The target was nitrogen regulatory protein P-II from Desulfosporosinus.

Target sequence: MKKIEAIIRPEKLDDVKEALSKNWINRLTNSYVFGSGKQQGYIKVYRNVEFDAYFIPKMKVEIVVKDEDVEKVVKIITEMSRTGMIGDGKILIATVEDAVGIRTGGSGERGL

Starting nanobody, numbered sequentially along the chain: EVQLVESGGGLVQAGGSLRLSCVASGITLSNDPLAWYRQPPGNERDWVATIFEGRTGYADSVKGRFTVSRDNAKNTLYLQMNSLEPEDTATYYCWDVPRNIWGQGTLVTVSS

This is the structural model for those sequences.
Amino acid sequence: MKKIEAIIRPEKLDDVKEALSKNWINRLTNSYVFGSGKQQGYIKVYRNVEFDAYFIPKMKVEIVVKDEDVEKVVKIITEMSRTGMIGDGKILIATVEDAVGIRTGGSGERGL
Amino acid sequence: EVQLVESGGGLVQAGGSLRLSCVASGITLSNDPLAWYRQPPGNERDWVATIFEGRTGYADSVKGRFTVSRDNAKNTLYLQMNSLEPEDTATYYCWDVPRNIWGQGTLVTVSS
């Protein structure tokens, strides 16, 4: 099993979710986050107004899939999210050792 | 019904000013992080500014010219746009970050 964690532009979220759903991938979670990438955040005072570059909104999408589905999911997210400009985000892929269903106690793929 | 409605757009000469408003109904904006985005003609939607708990962040292209603010009593988000340039021509959208709710947009056209 792999966990796919994608940080994407917020305006691309609906397109990503729709494309994943069309490929039978419906078990995902999303949350809003604030990025600081290469635009390092700091409080800056200009004309008595403070600025904080850490307030660039992004959406985090998290999906656990079978190893065989990883390439397909990464391709979908990339194609639906890409603009070609700085700030398109990143996808992290991590091994998931186990998953446990809280209601059922099922483990591995059954824990999903 | 939950809605965000932008207003205050229009035609303005370069160097001019406009103030955009985004009024929420069906929800209370409270202390939600709120953002302005813009979509230039034929281009992708870009981040402009965010406000959260009295802190603000701006895209480099608008720093020092635009000011985001909120009036919780009026359930309204504002964008004050000064020293407008033709490159600021776009449809401007407000966004309630945690609820993932977008307004329908207001068009700003800056003539040279």

All structures and binding effects described here were predicted by a model, and none should be taken as an experimental measurement.

The P33N/Y58F mutant, altered in CDR1 and CDR2, was predicted to be a weaker binder than the starting nanobody. It exchanged a rigid proline for a polar amide and removed a tyrosine hydroxyl. Neither sequence could be placed reliably on the target, so contacts could not explain the loss. The starting nanobody remained the parent sequence, the best design so far and the basis for the next mutant.

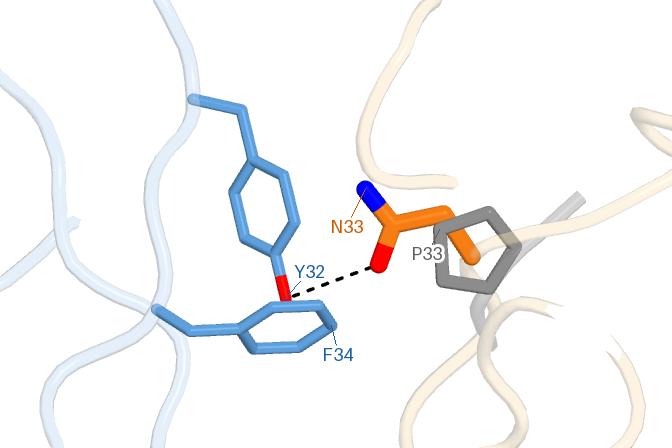
P33N near target Y32 and F34, with the old side chain in gray, the new one in orange and target residues in blue. The close-ups each come from a single predicted structure, whose polar contacts are dashed; the text goes by what most predictions agree on, which may be fewer bonds.

Our model estimated that T50S/Y58S, both in CDR2, diminished binding. The serines removed a methyl group at position 50 and an aromatic ring at 58, leaving less surface to bury. The binding mode was still uncertain, so the decline could not be traced to a contact, and the pair was discarded.

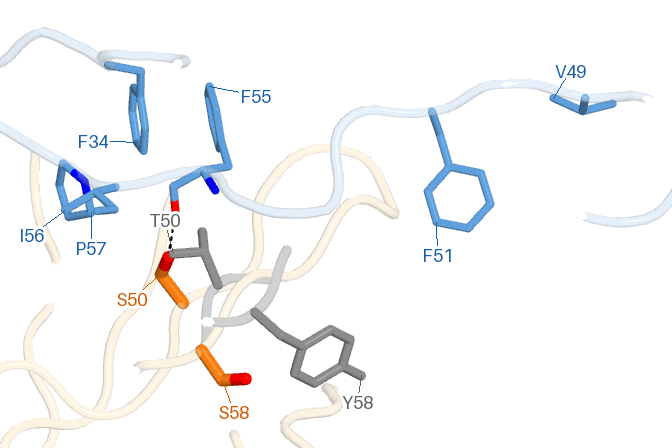
T50S/Y58S with target F34, V49, F51, F55, I56 and P57.

For the F52I/N100H mutant, the predicted strength of binding grew greatly, and a well-defined complex emerged. In CDR2, I52 lay against target F34 and F55, an aliphatic side chain suited to those nonpolar rings. In CDR3, H100 rested on target L13 and hydrogen-bonded to target D14, using both the flat face and the polar nitrogen of histidine. Either substitution or both could have produced the gain, and both entered the parent sequence.

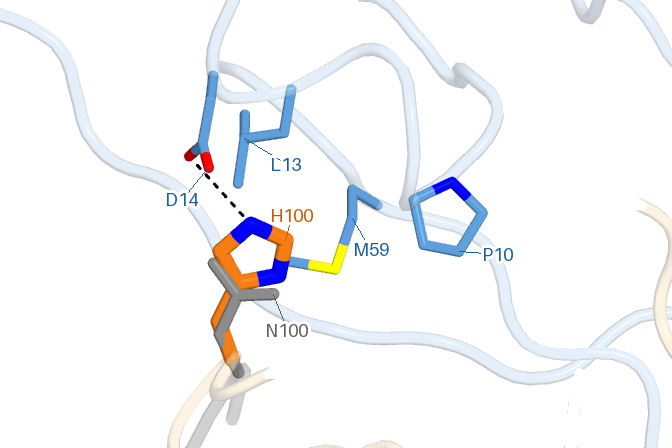
N100H with target P10, L13, D14 and M59.

Set against this new parent sequence, the CDR3 mutant V97I was a stronger binder in the prediction. Valine had contacted target Y32 and F34; isoleucine kept both and also reached target P57. The extra carbon probably filled more of this hydrophobic patch, and I97 was carried forward.

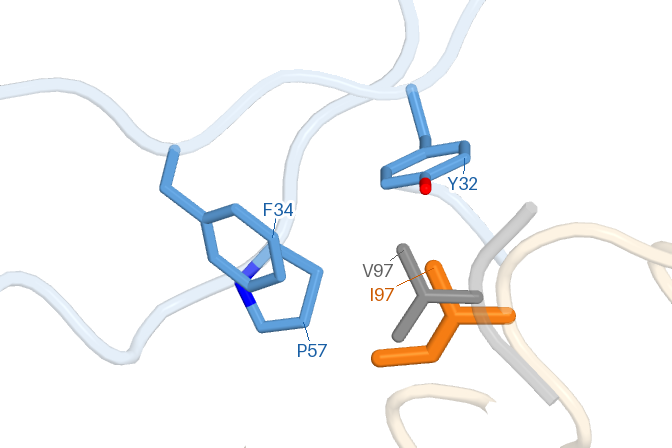
V97I with target Y32, F34 and P57.

The model estimated that P98N/H100V, both in CDR3, sharply diminished binding. In the parent sequence, P98 had leaned on target Y32, while H100 engaged target L13 and D14. The mutant had no dependable placement. Valine cannot form a side-chain hydrogen bond, and losing proline may have loosened the loop, but the two effects could not be separated. Neither substitution was kept.

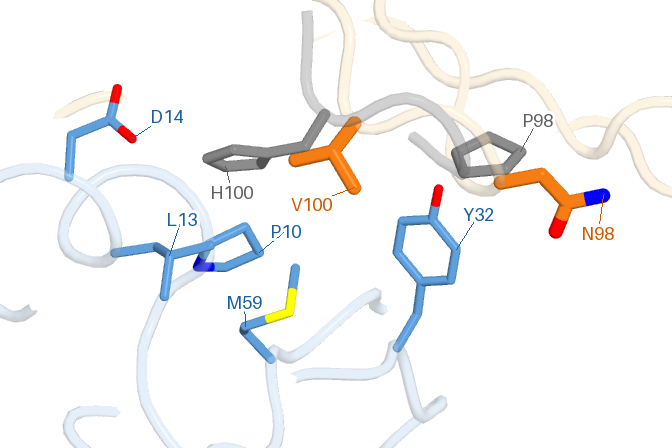
P98N/H100V with target P10, L13, D14, Y32 and M59.

With I52V/P98L, in CDR2 and CDR3, the computed strength of binding shrank. Where I52 had met target F34 and F55, the shorter valine only grazed F34. L98 still contacted target Y32, as proline had. Thinner packing at 52 was a plausible cause, although a more flexible CDR3 could also have contributed. The parent sequence was retained.

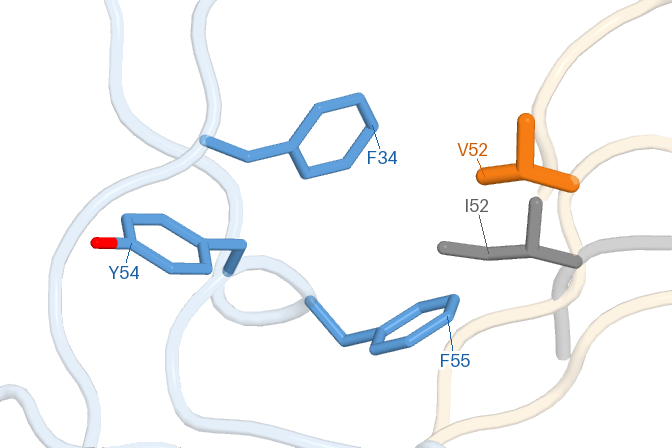
I52V with target F34, Y54 and F55.

The CDR2 mutant T50K was modelled as a far weaker binder than the parent sequence. Threonine had nestled against target F55 and hydrogen-bonded to its backbone; with lysine, no convincing complex formed. A long, charged side chain probably could not be accommodated where a short hydroxyl-bearing one had fitted, and T50 stayed.

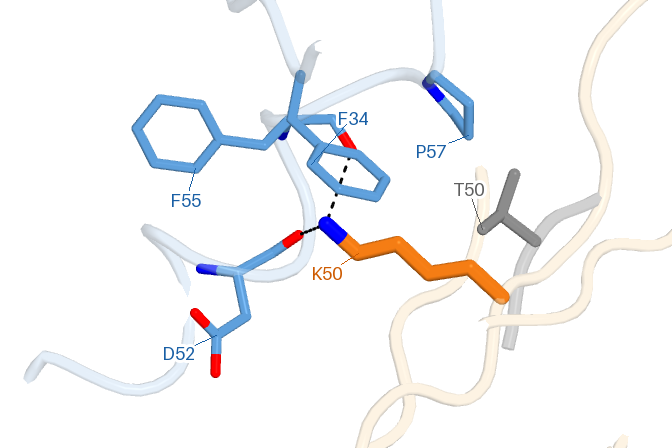
T50K with target F34, D52, F55 and P57.

Our model estimated that P33R, in CDR1, reduced binding. Proline had only brushed target Y32 and F34, whereas arginine lay against Y32 and hydrogen-bonded to it. Elsewhere, however, binder I97 lost its contact with target P57. The larger residue may have gained its local interactions by displacing neighboring packing, and it was not adopted.

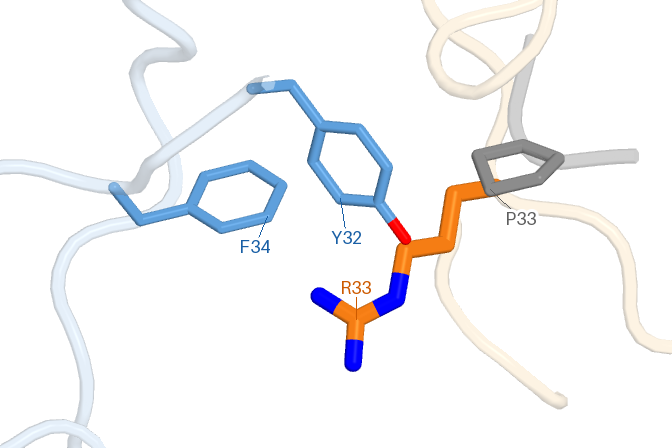
P33R with target Y32 and F34.

For the CDR3 mutant I97Y/H100M, predicted binding strength fell steeply. The parent sequence had set I97 against target Y32, F34 and P57, and H100 against target L13 and D14, but the mutant could not be positioned with confidence. Tyrosine may have been too bulky, and methionine could not reproduce histidine's hydrogen bond. Both were dropped, with their shares of the loss unresolved.

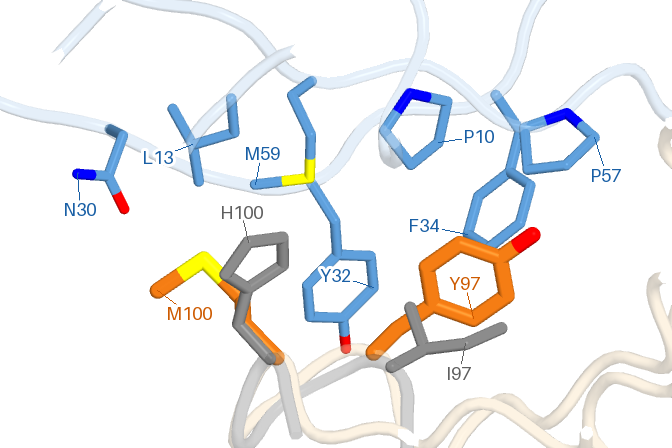
I97Y/H100M with target P10, L13, N30, Y32, F34, P57 and M59.

The E53D/I97M mutant, compared with the parent sequence, was expected to be a stronger binder. Position 53 in CDR2 made no persistent target contact with either acid. In CDR3, M97 touched target Y32, F34 and P57 just as isoleucine had, while binder P33 now settled against target Y32. Flexible, unbranched methionine may have allowed a closer fit, though this pair alone could not establish that. Both substitutions joined the parent sequence.

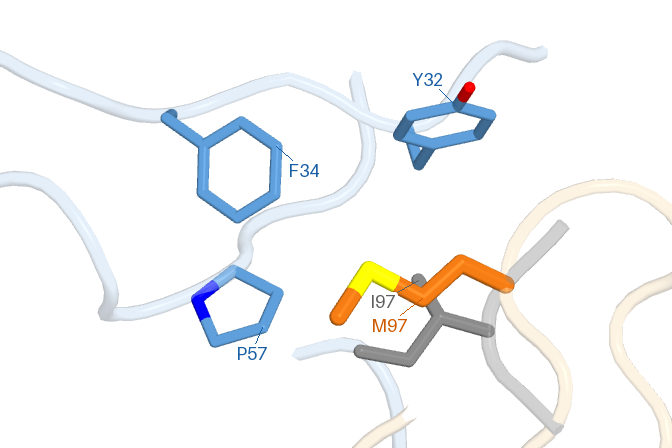
I97M with target Y32, F34 and P57.

By the model's estimate, T50Y in CDR2 greatly diminished binding. Tyrosine reached target F34 and P57 but gave up threonine's packing and backbone hydrogen bond with target F55. Binder W47, I52 and R55 also lost their hold on that phenylalanine. As with lysine, a large residue at 50 seemed to disrupt the surrounding fit, and the mutant was set aside.

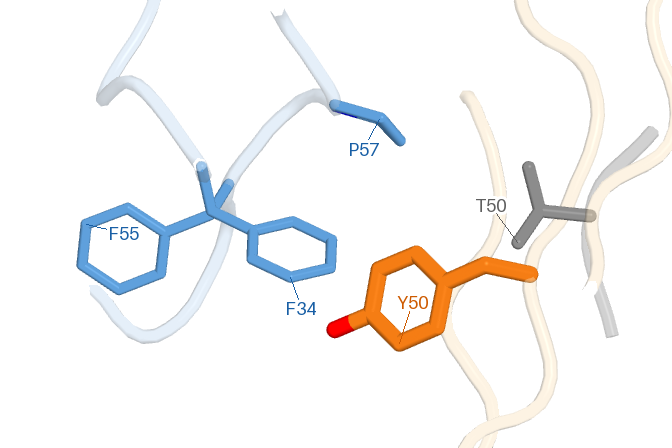
T50Y with target F34, F55 and P57.

For G57S/H100N, the modelled strength of binding declined. In CDR2, glycine had only skimmed target D52 and F55, while serine lay against F55 and hydrogen-bonded to its backbone. In CDR3, asparagine lost histidine's hydrogen bond and made only glancing contact with target L13, D14 and M59. That loss may have outweighed serine's new interactions, or serine may have carried a cost of its own. The parent sequence was unchanged.

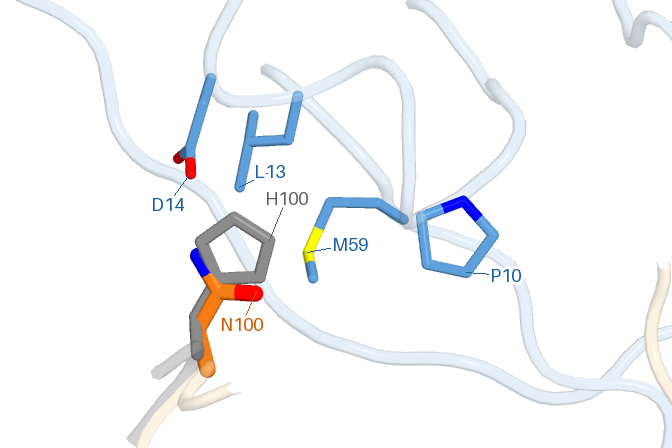
H100N with target P10, L13, D14 and M59.

The CDR3 reversion M97I was predicted to be a weaker binder than the parent sequence. Isoleucine still met target Y32, F34 and P57, but binder P33 no longer pressed against Y32. Because D53 remained in place, this mutant isolated the advantage of methionine, which appeared to lie in how it let the adjacent loop sit. M97 was kept.

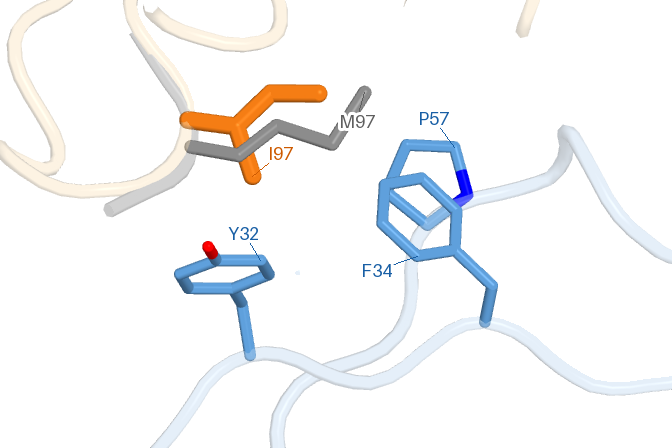
M97I with target Y32, F34 and P57.

Our model estimated that G57R, in CDR2, weakened binding. In place of glycine's faint contacts, arginine packed against target D52 and F55 and formed a salt bridge with D52, so the contacts did not explain the result. Since the serine mutant had also fared worse, the loop may have benefited from glycine's small size or backbone freedom. G57 stayed.

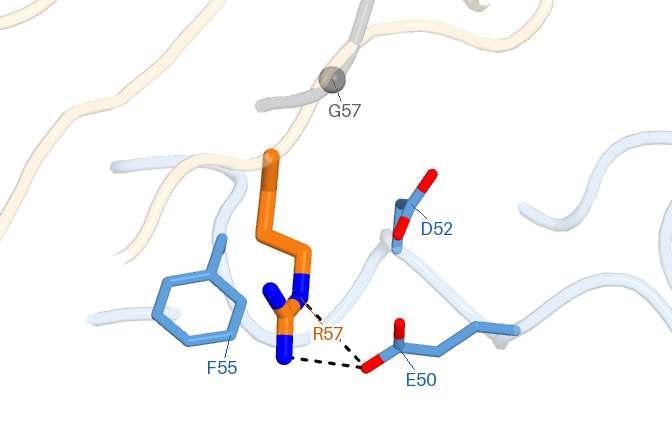
G57R with target E50, D52 and F55.

For the CDR2 mutant I52L, the predicted strength of binding persisted at about the same level. Leucine kept the contact with target F34 but lost that with target F55, and binder D60 came close to the like-charged target D52. Neither change carried an evident net cost, suggesting that the site tolerated a differently branched residue of equal size. With no gain, the parent sequence retained I52.

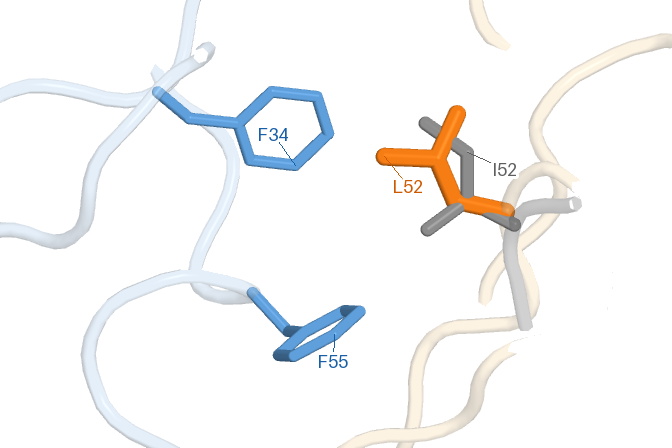
I52L with target F34 and F55.

Set against the parent sequence, M97V/H100N was computed to be a far weaker binder. With these CDR3 positions returned to their starting residues, V97 held target Y32 but lost F34 and P57, and N100 only brushed target L13 and D14, without the hydrogen bond. Binder P33 also slipped from target Y32. Weakening both patches at once probably accounted for the large drop, and the mutant was rejected.

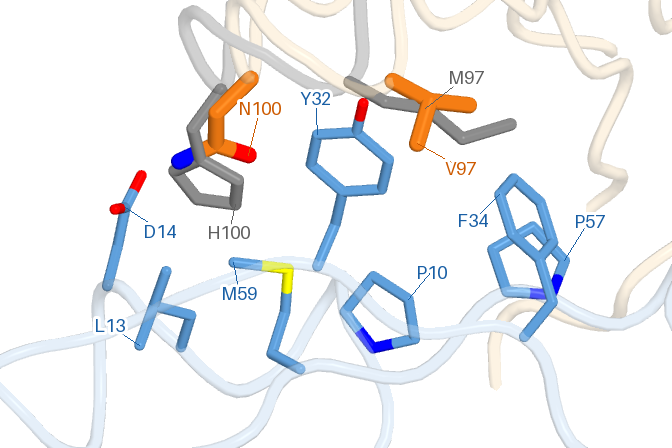
M97V/H100N with target P10, L13, D14, Y32, F34, P57 and M59.

The best design overall carried F52I/E53D/V97M/N100H and was predicted to bind far more strongly than the starting nanobody, with moderate confidence in its modelled interface.

Its sequence was: EVQLVESGGGLVQAGGSLRLSCVASGITLSNDPLAWYRQPPGNERDWVATIIDGRTGYADSVKGRFTVSRDNAKNTLYLQMNSLEPEDTATYYCWDMPRHIWGQGTLVTVSS

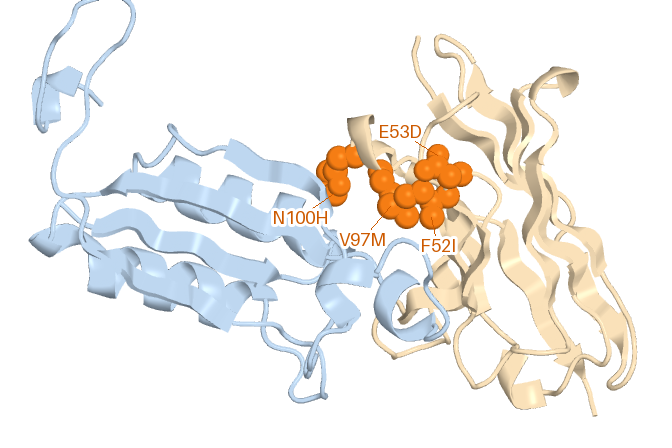
The whole complex, with the target in pale blue, the binder in pale orange and the F52I/E53D/V97M/N100H side chains as orange spheres.

The predictions favored a binder that fitted closely over target Y32, F34, F55 and P57. At binder position 97, methionine did better than isoleucine, and isoleucine better than valine, with binder P33 and P98 also resting on target Y32. Position 52 suited isoleucine or leucine, and position 50 suited a compact threonine able to hydrogen-bond to the backbone of target F55. Histidine was favored at 100, where it engaged target L13 and D14, although it was never varied alone. Binder D53 had no demonstrated benefit.

Residues that were never varied supplied the rest of the modelled interface. Binder W47 covered target F55, I56 and P57; W95 met target P10, P57 and M59; and W102 met target P10 and E11. Binder R45 and R55 lay against target E11 and F55, respectively. Salt bridges joined binder E44 to target K12 and binder K63 to target D52, and E44 also touched target T83.

The predictions argued against lysine or tyrosine at binder position 50 and arginine at 33 or 57. Less directly, through paired substitutions, they disfavored tyrosine at 97, valine at 52 and replacement of P98 or H100. An added hydrogen bond or salt bridge was not enough to raise predicted affinity; the model preferred modestly sized side chains that improved the fit while preserving the packing around them.